Mutating a nanobody against a bacterial UPF0102 protein

Target, the bacterial UPF0102 protein GTO29_16340: MASTRQIGELGERIAEAFLKIKGYQLVKRNYRYAGREIDLLVKKGCILVAVEVKLRRGSRFGAAAEAVDARKLERIRTALQGLLSAACKALTPRIDLVVVDFAEDEREMLVTHIEGVS

Starting nanobody: EVQLVESGGGLVQPGGSLRLSCAASGYTDGLNFMGWYRQAPGKGREFVAAIRTDGITVYADSVKGRFTISRDNSKNTVYLQMNSLRAEDTAVYYCAAYFGPDTARAYWGQGTQVTVSS

Co-folded model of the target and the binder:
């Protein structure tokens, strides 16, 4: 049985692959700034996106996505602001949510990408 | 229901080549992209490559230039040509198939073992 950390990493790798095939470019995995964490940092054009990845298993399969905790959103926003530079004046920050749902048998999954959760 | 059948794994010496196949069967309406993940012993599952139905491909940096993903849309089959294999490519390779755009339902195969050893 995979550890909690291994399961979380799988969800992040699935989200990363899904975003890459949708045309996003990976900037950084597990970005840490001043004790704050961004699961995936990606960009598409001049939009810089901090992606929060949630993994859900079992009975919650297919349930509507829950809102990201407001305190966590503020920490992510602060980390994004620290990344913005004068080098690209058109760079627009955004926070997205990707929910990865596994069925009980782990043979089926659902990947939901919600743009602009804050 | 969708079924994924992987084949082509095996034992190969460093520098060698293998070609993996994954055929999707059953209800395949809405198939958007297919790809490969791998999991080495004691490590988390990682993305390898994916191809969209319009031919757009994405590769992990660790395999770019050595692996080539392709597909036969008429058979809903994806292929992974693996050249210049290294010991670190040893893993179970899992096929994945994704349906739908922003909310994608995806399925895993059972995996095929690739062992690179002298």

The site combines a target helix (Leu10 to Lys22) with a strand (Glu108 to His113) and nearby loops. The binder's CDR1, CDR2 and framework cover the helix, while CDR3 pairs with the strand through backbone hydrogen bonds. Numbering is sequential along each chain, not by an antibody scheme. All structures and binding changes here are computed, not measured.

Trial 1. Ala106Ser changes a CDR3 residue that lies against the target's Met109 and hydrogen-bonds to its backbone. With Ser106 in place, the binder appears to underperform the starting design, which remains the current lead. No reliable binding geometry emerges. Possibly a hydroxyl is unwelcome beside the greasy methionine.

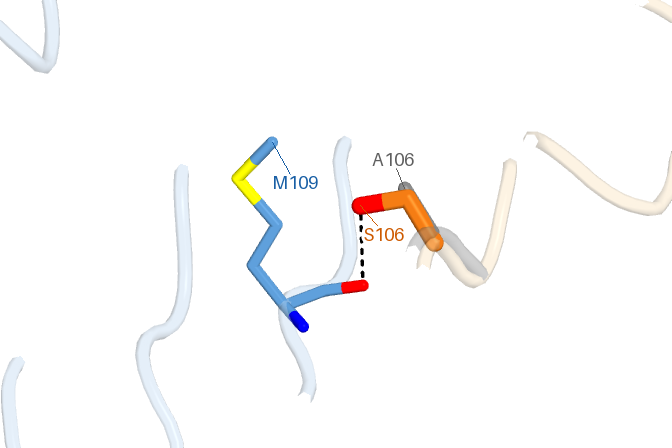
Ala106Ser beside target Met109, with the old side chain gray, the new one orange and the target blue. The close-ups each come from a single predicted structure, whose polar contacts are dashed; some don't hold up in repeat predictions, and the text doesn't count them.

Trial 2. Tyr98Arg + Tyr107Arg replaces two CDR3 rings, the first touching the target's Phe18 and Met109, the second its Glu108. The variant's affinity is estimated to be lower than the current lead's. Its placement is uncertain. Putting a charge into the hydrophobic patch at 98 is a plausible cost, though neither mutation is tested alone.

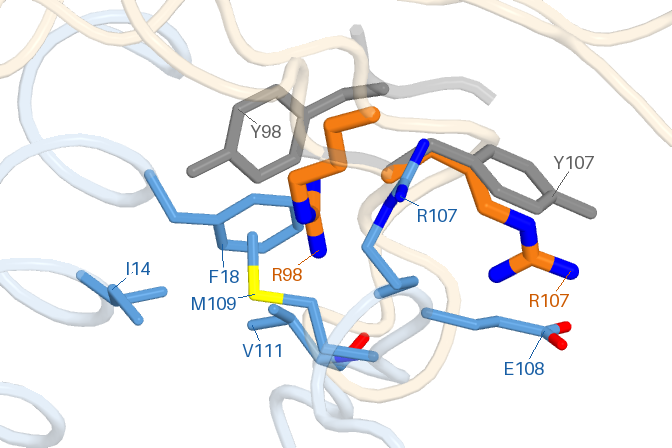
Tyr98Arg + Tyr107Arg, laid onto the earlier pose, near target Phe18, Glu108 and Met109.

Trial 3. Phe33Trp enlarges a CDR1 ring that rests on the target's Phe18 and Ile21. Next to the current lead, this variant is predicted to bind worse. It has no dependable modelled position, so I can only guess that the indole is too big.

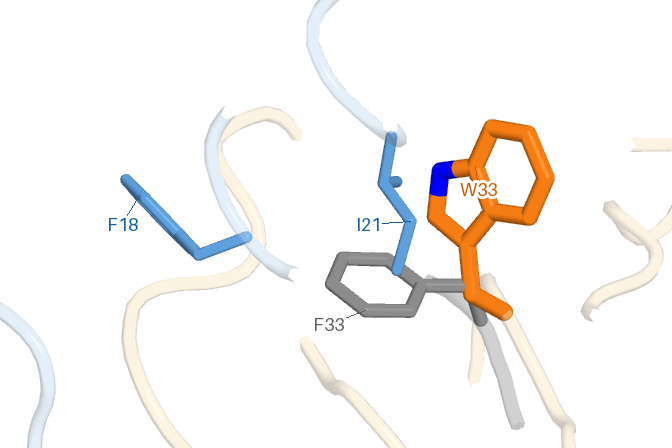
Phe33Trp beside target Phe18 and Ile21.

Trial 4. Ala106Ile + Tyr107Gln alters the neighbours facing the target's Met109 and Glu108. Predicted affinity probably stays level, and the current lead stands. Ile106 keeps the backbone bond and also reaches target Val111, while Gln107 still meets Glu108. Binder Tyr98 loses Met109, so gain and loss may cancel.

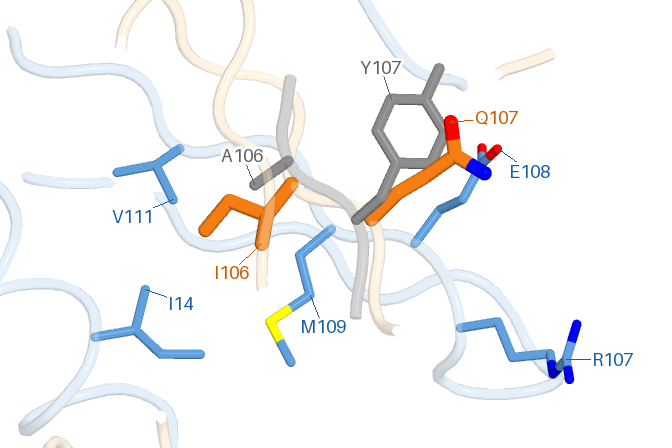
Ala106Ile + Tyr107Gln near target Glu108, Met109 and Val111.

Trial 5. Arg52Val removes a CDR2 arginine that leans on the target's Ile21 and hydrogen-bonds to its backbone. With Val52 in place, the binder appears to fall short of the current lead. No trustworthy complex is predicted. A branched hydrophobe may fit poorly at this helix end, and the missing hydrogen bond need not be the cause.

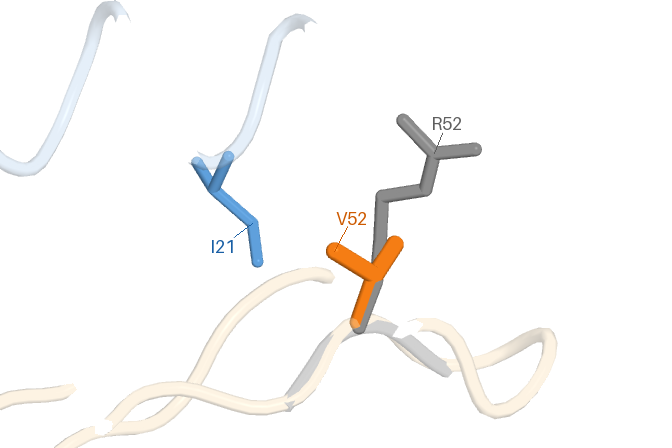
Arg52Val, laid onto the earlier pose, beside target Ile21.

Trial 6. Thr103Glu + Ala106Gly changes the residues touching the target's Leu110 and Thr112, and its Met109, respectively. Affinity is estimated to be close to that of the current lead, which is retained. Glu103 touches only Thr112, and Gly106 keeps just the backbone bond. A new hydrogen bond from binder Tyr107 to target Glu108 may offset the lost packing.

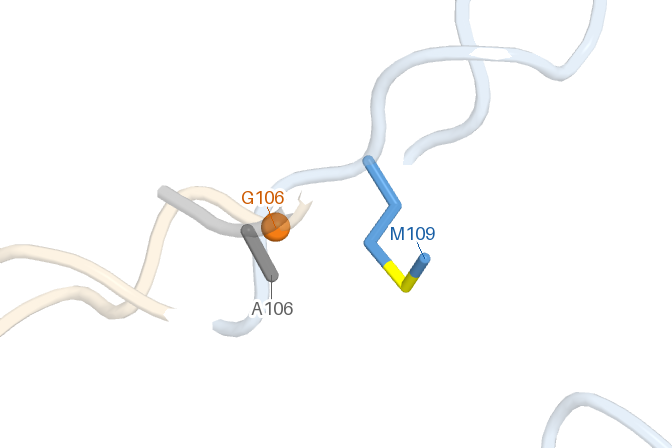
Ala106Gly beside target Met109.

Trial 7. Arg52Leu + Arg105Phe replaces the arginine bonded to the target's Ile21 and the CDR3 arginine that salt-bridges its Glu108. Next to the current lead, the variant is expected to bind worse. Its orientation is unresolved. Another branched hydrophobe at 52, the loss of a charge pair, or both could be responsible.

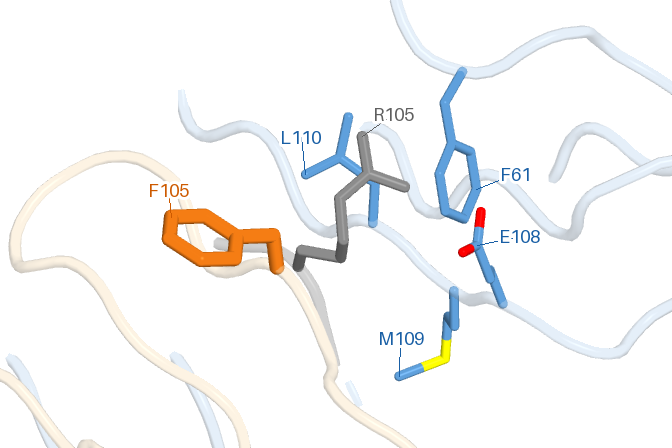
Arg105Phe near target Phe61, Glu108, Met109 and Leu110.

Trial 8. Tyr107Phe takes the hydroxyl off the ring lying against the target's Glu108. Computed affinity probably stays level with the current lead, so the tyrosine stays. Phe107 makes the same contact, suggesting that the hydroxyl adds little.

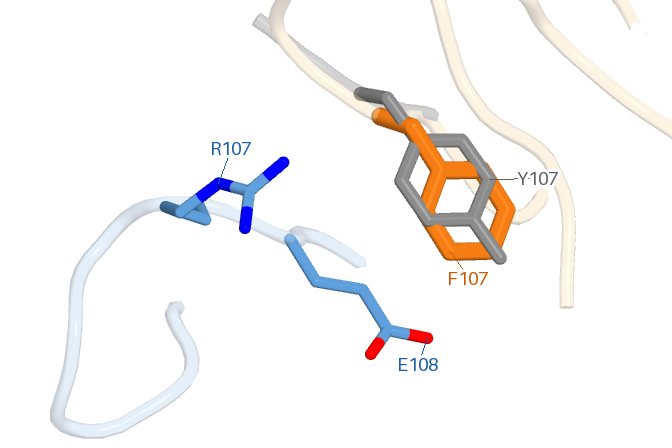
Tyr107Phe beside target Arg107 and Glu108.

Trial 9. Pro101Arg + Thr103His changes a CDR3 proline that only grazes the target's Phe18 and the threonine on its Leu110 and Thr112. With both in place, the binder appears to outbind the current lead and replaces it. His103 gives up Leu110 but hydrogen-bonds to Thr112, while Arg101 remains as peripheral as the proline. The new bond or a change in loop shape could explain the gain.

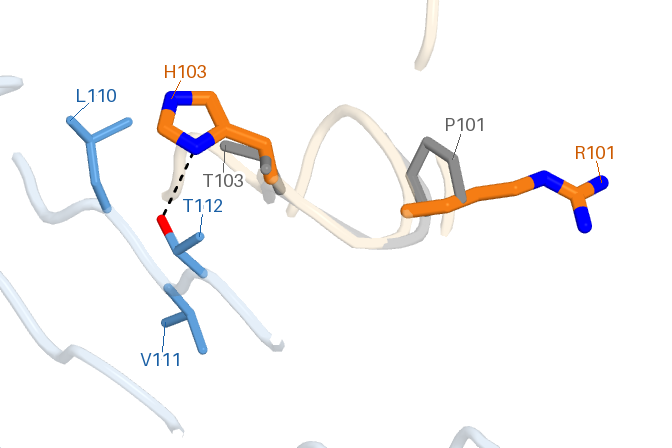
Pro101Arg + Thr103His near target Leu110, Val111 and Thr112.

Trial 10. Asn32Trp mutates a CDR1 residue with no consistent target contact. The variant's affinity is estimated to be higher, making it the current lead. Trp32 covers the target's Phe18 and Lys22, and a broad ring suits both an aromatic neighbour and a lysine's hydrocarbon stem. Binder Phe47 gains target Ile21, while Phe33 loses target Phe18 and Tyr37 loses target Ile14. The newly covered surface likely outweighs those losses.

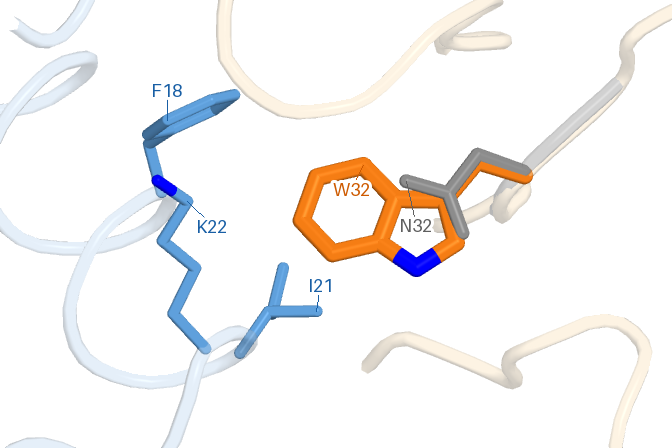
Asn32Trp beside target Phe18, Ile21 and Lys22.

Trial 11. Ala50Leu + Tyr107Asn changes a CDR2 alanine against the target's Ile21 and the ring on its Glu108. Next to the current lead, the variant is modelled to bind worse. Leu50 adds target Ala17, but Asn107 hardly reaches Glu108. Binder Phe47 and Arg105 lose packing, though Phe33 regains target Phe18 and Trp108 bonds to the backbone of target Glu106. Leucine may crowd the helix, or asparagine may be too short.

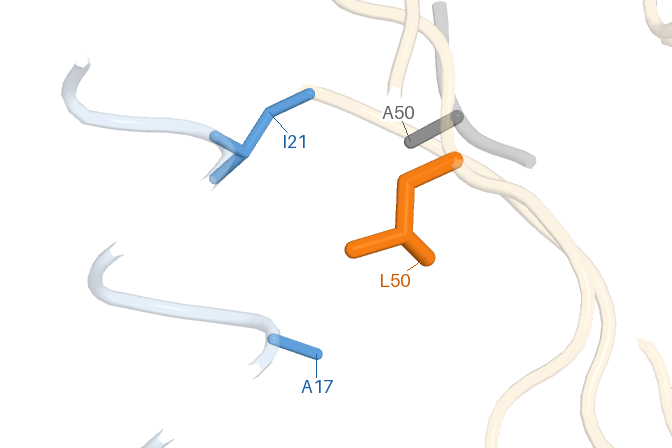
Ala50Leu beside target Ala17 and Ile21.

Trial 12. Phe33His + Tyr98Phe swaps the ring on the target's Ile21 and the one on its Phe18 and Met109. Predicted affinity probably rises above the current lead, and both mutations are carried forward. Each ring keeps its partners, binder Trp32 gains target Ile21, and His103 loses its packing against target Thr112. Phenylalanine may suit the hydrophobic patch better, or histidine may leave Trp32 more room, but the credit cannot be divided.

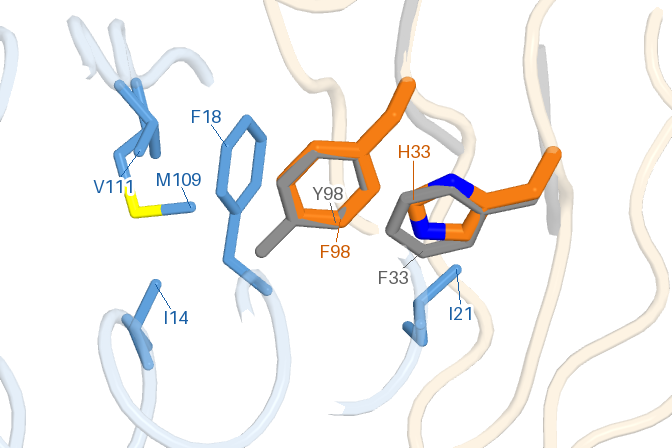
Phe33His + Tyr98Phe near target Phe18, Ile21 and Met109.

Trial 13. Trp32Val + Asp102His removes the ring on the target's Phe18, Ile21 and Lys22, plus a CDR3 aspartate that salt-bridges Lys22 and pairs with the target's His113 backbone. The binder appears to underperform the current lead. Val32 makes no lasting contact and His102 only skims the strand, although binder His103 settles back onto target Thr112. Either lost anchor could account for the drop.

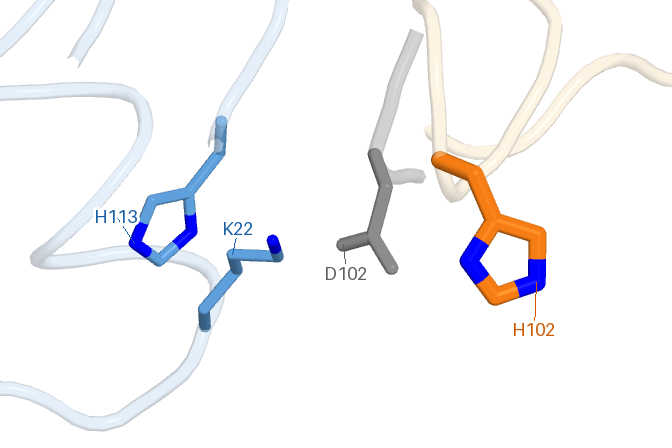
Asp102His near target Lys22 and His113.

Trial 14. His103Thr restores the original residue in place of the histidine hydrogen-bonded to the target's Thr112. Affinity is estimated to be close to the current lead's, and His103 stays. Thr103 merely brushes target Val111 and Thr112. The bond therefore seems dispensable in this background, which cautions against crediting it for trial 9.

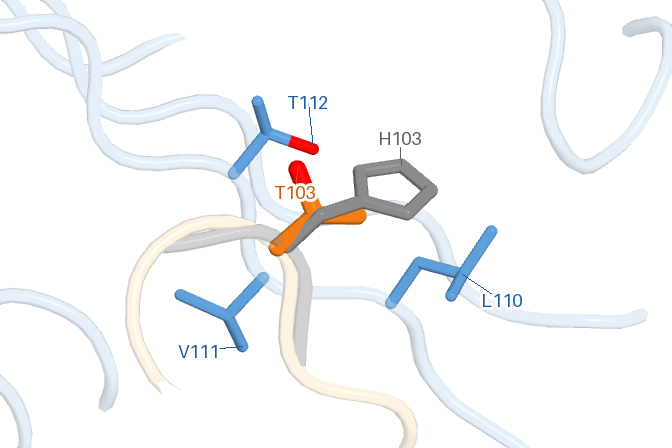
His103Thr near target Leu110, Val111 and Thr112.

Trial 15. Ala104Val + Ala106His enlarges two CDR3 alanines, which touch the target's Phe18 and Met109 and pair with the backbone of its Val111 and Met109, respectively. Next to the current lead, the variant is predicted to bind far worse. Both backbone bonds survive and His106 reaches target Ile14, but binder Phe98 loses Phe18 and Met109, and Phe47 loses target Ile21. The added bulk probably displaces these rings.

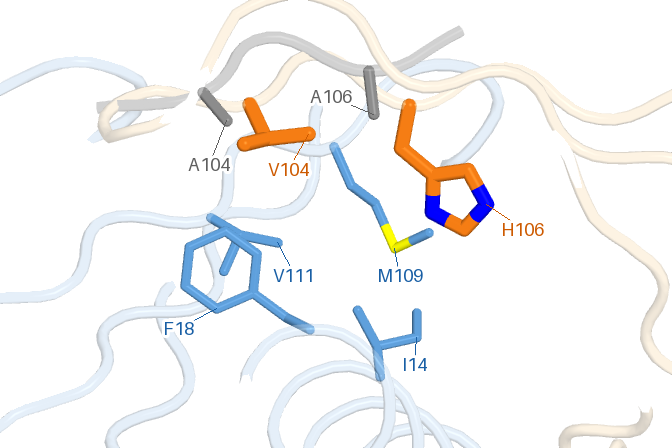
Ala104Val + Ala106His near target Ile14, Phe18, Met109 and Val111.

Trial 16. Arg52Gly deletes the side chain that contacts and hydrogen-bonds the target's Ile21. Modelled affinity probably stays level with the current lead, which keeps its arginine. Gly52 scarcely meets the target. Binder His33 gains target Phe18, Tyr37 trades target Ala17 for Leu10 and Ile14, and Phe47 loses Ile21. This repacking may compensate, so the arginine's bond looks nonessential here.

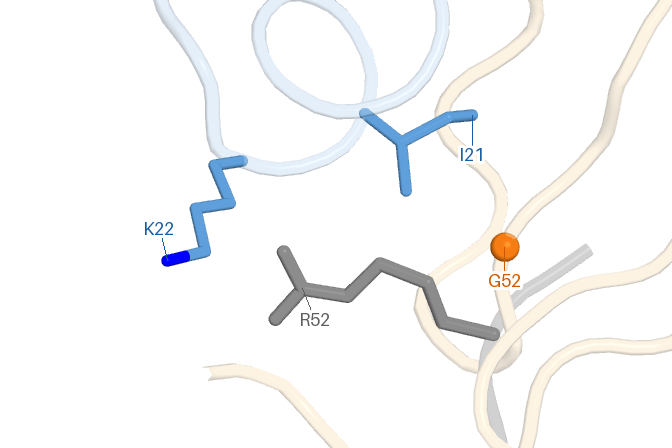
Arg52Gly beside target Ile21 and Lys22.

Trial 17. Arg105Asn + Ala106Phe changes the arginine that salt-bridges the target's Glu108 and lies along its Leu110, plus the alanine on its Met109. With these in place, the binder appears to fall far below the current lead. Asn105 loses the bridge. Phe106 keeps the backbone bond and reaches target Ile14, but binder Phe98 loses Met109 and Phe47 loses target Ile21. The echo of trial 15 suggests crowding by a ring at 106, though the lost bridge may contribute.

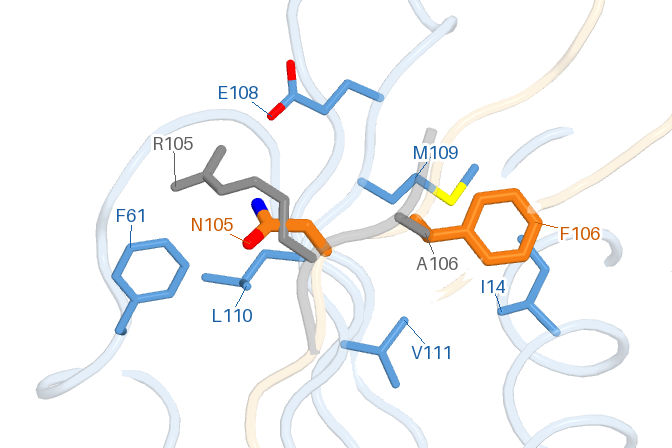
Arg105Asn + Ala106Phe near target Ile14, Glu108, Met109 and Leu110.

Trial 18. Arg52Trp + Val58Ile enlarges two CDR2 residues, the first bonded to the target's Ile21, the second resting on its Lys20 and Ile21. Affinity is estimated to be far lower than the current lead's. No credible arrangement is found, so crowding at the helix end is only a guess.

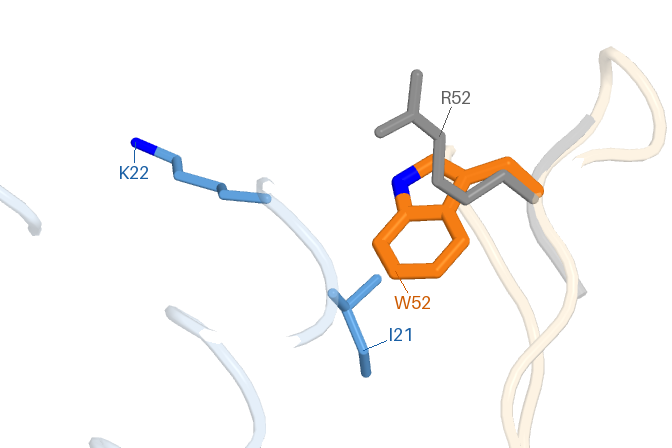
Arg52Trp, laid onto the earlier pose, beside target Ile21 and Lys22.

The best design comes from trial 12 and carries Asn32Trp + Phe33His + Tyr98Phe + Pro101Arg + Thr103His. It is predicted to bind far better than the start, with moderate confidence in its interface.

Final nanobody: EVQLVESGGGLVQPGGSLRLSCAASGYTDGLWHMGWYRQAPGKGREFVAAIRTDGITVYADSVKGRFTISRDNSKNTVYLQMNSLRAEDTAVYYCAAFFGRDHARAYWGQGTQVTVSS

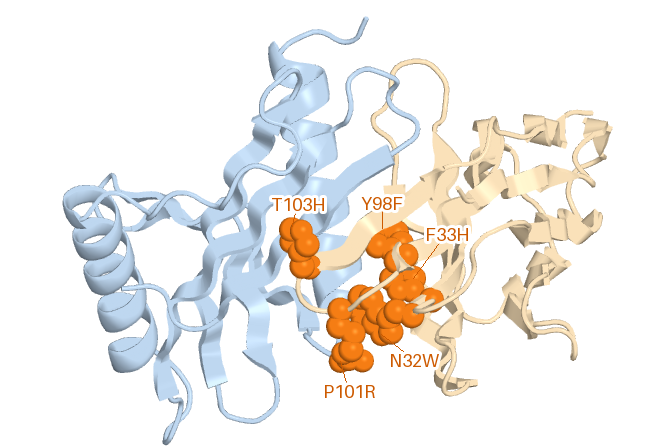
The final complex, with the target pale blue, the binder pale orange and the mutated side chains as orange spheres.

So what does this target want? On the helix, the predictions favor hydrophobic cover for Ala17, Phe18, Lys20, Ile21 and Lys22. Binder Trp32 is the only gain isolated by a single mutation, and it works alongside His33, Tyr37, Phe47, Ala50 and Val58. Binder Phe98 spans target Phe18 and Met109.

Along the strand, the favored designs keep backbone pairing through binder 102, 104, 106 and 108, with alanine at 104 and 106. They also keep salt bridges from binder Asp102 to target Lys22 and from binder Arg105 to target Glu108, though neither is tested alone. Binder 103 is fairly tolerant, 107 accepts tyrosine or phenylalanine, and 52 accepts arginine or glycine.

In the binder, the predictions argue against tryptophan at 33, valine at 52 and serine at 106. On evidence from paired mutations, they also disfavor rings at 106, leucine or tryptophan at 52, and arginine at 98.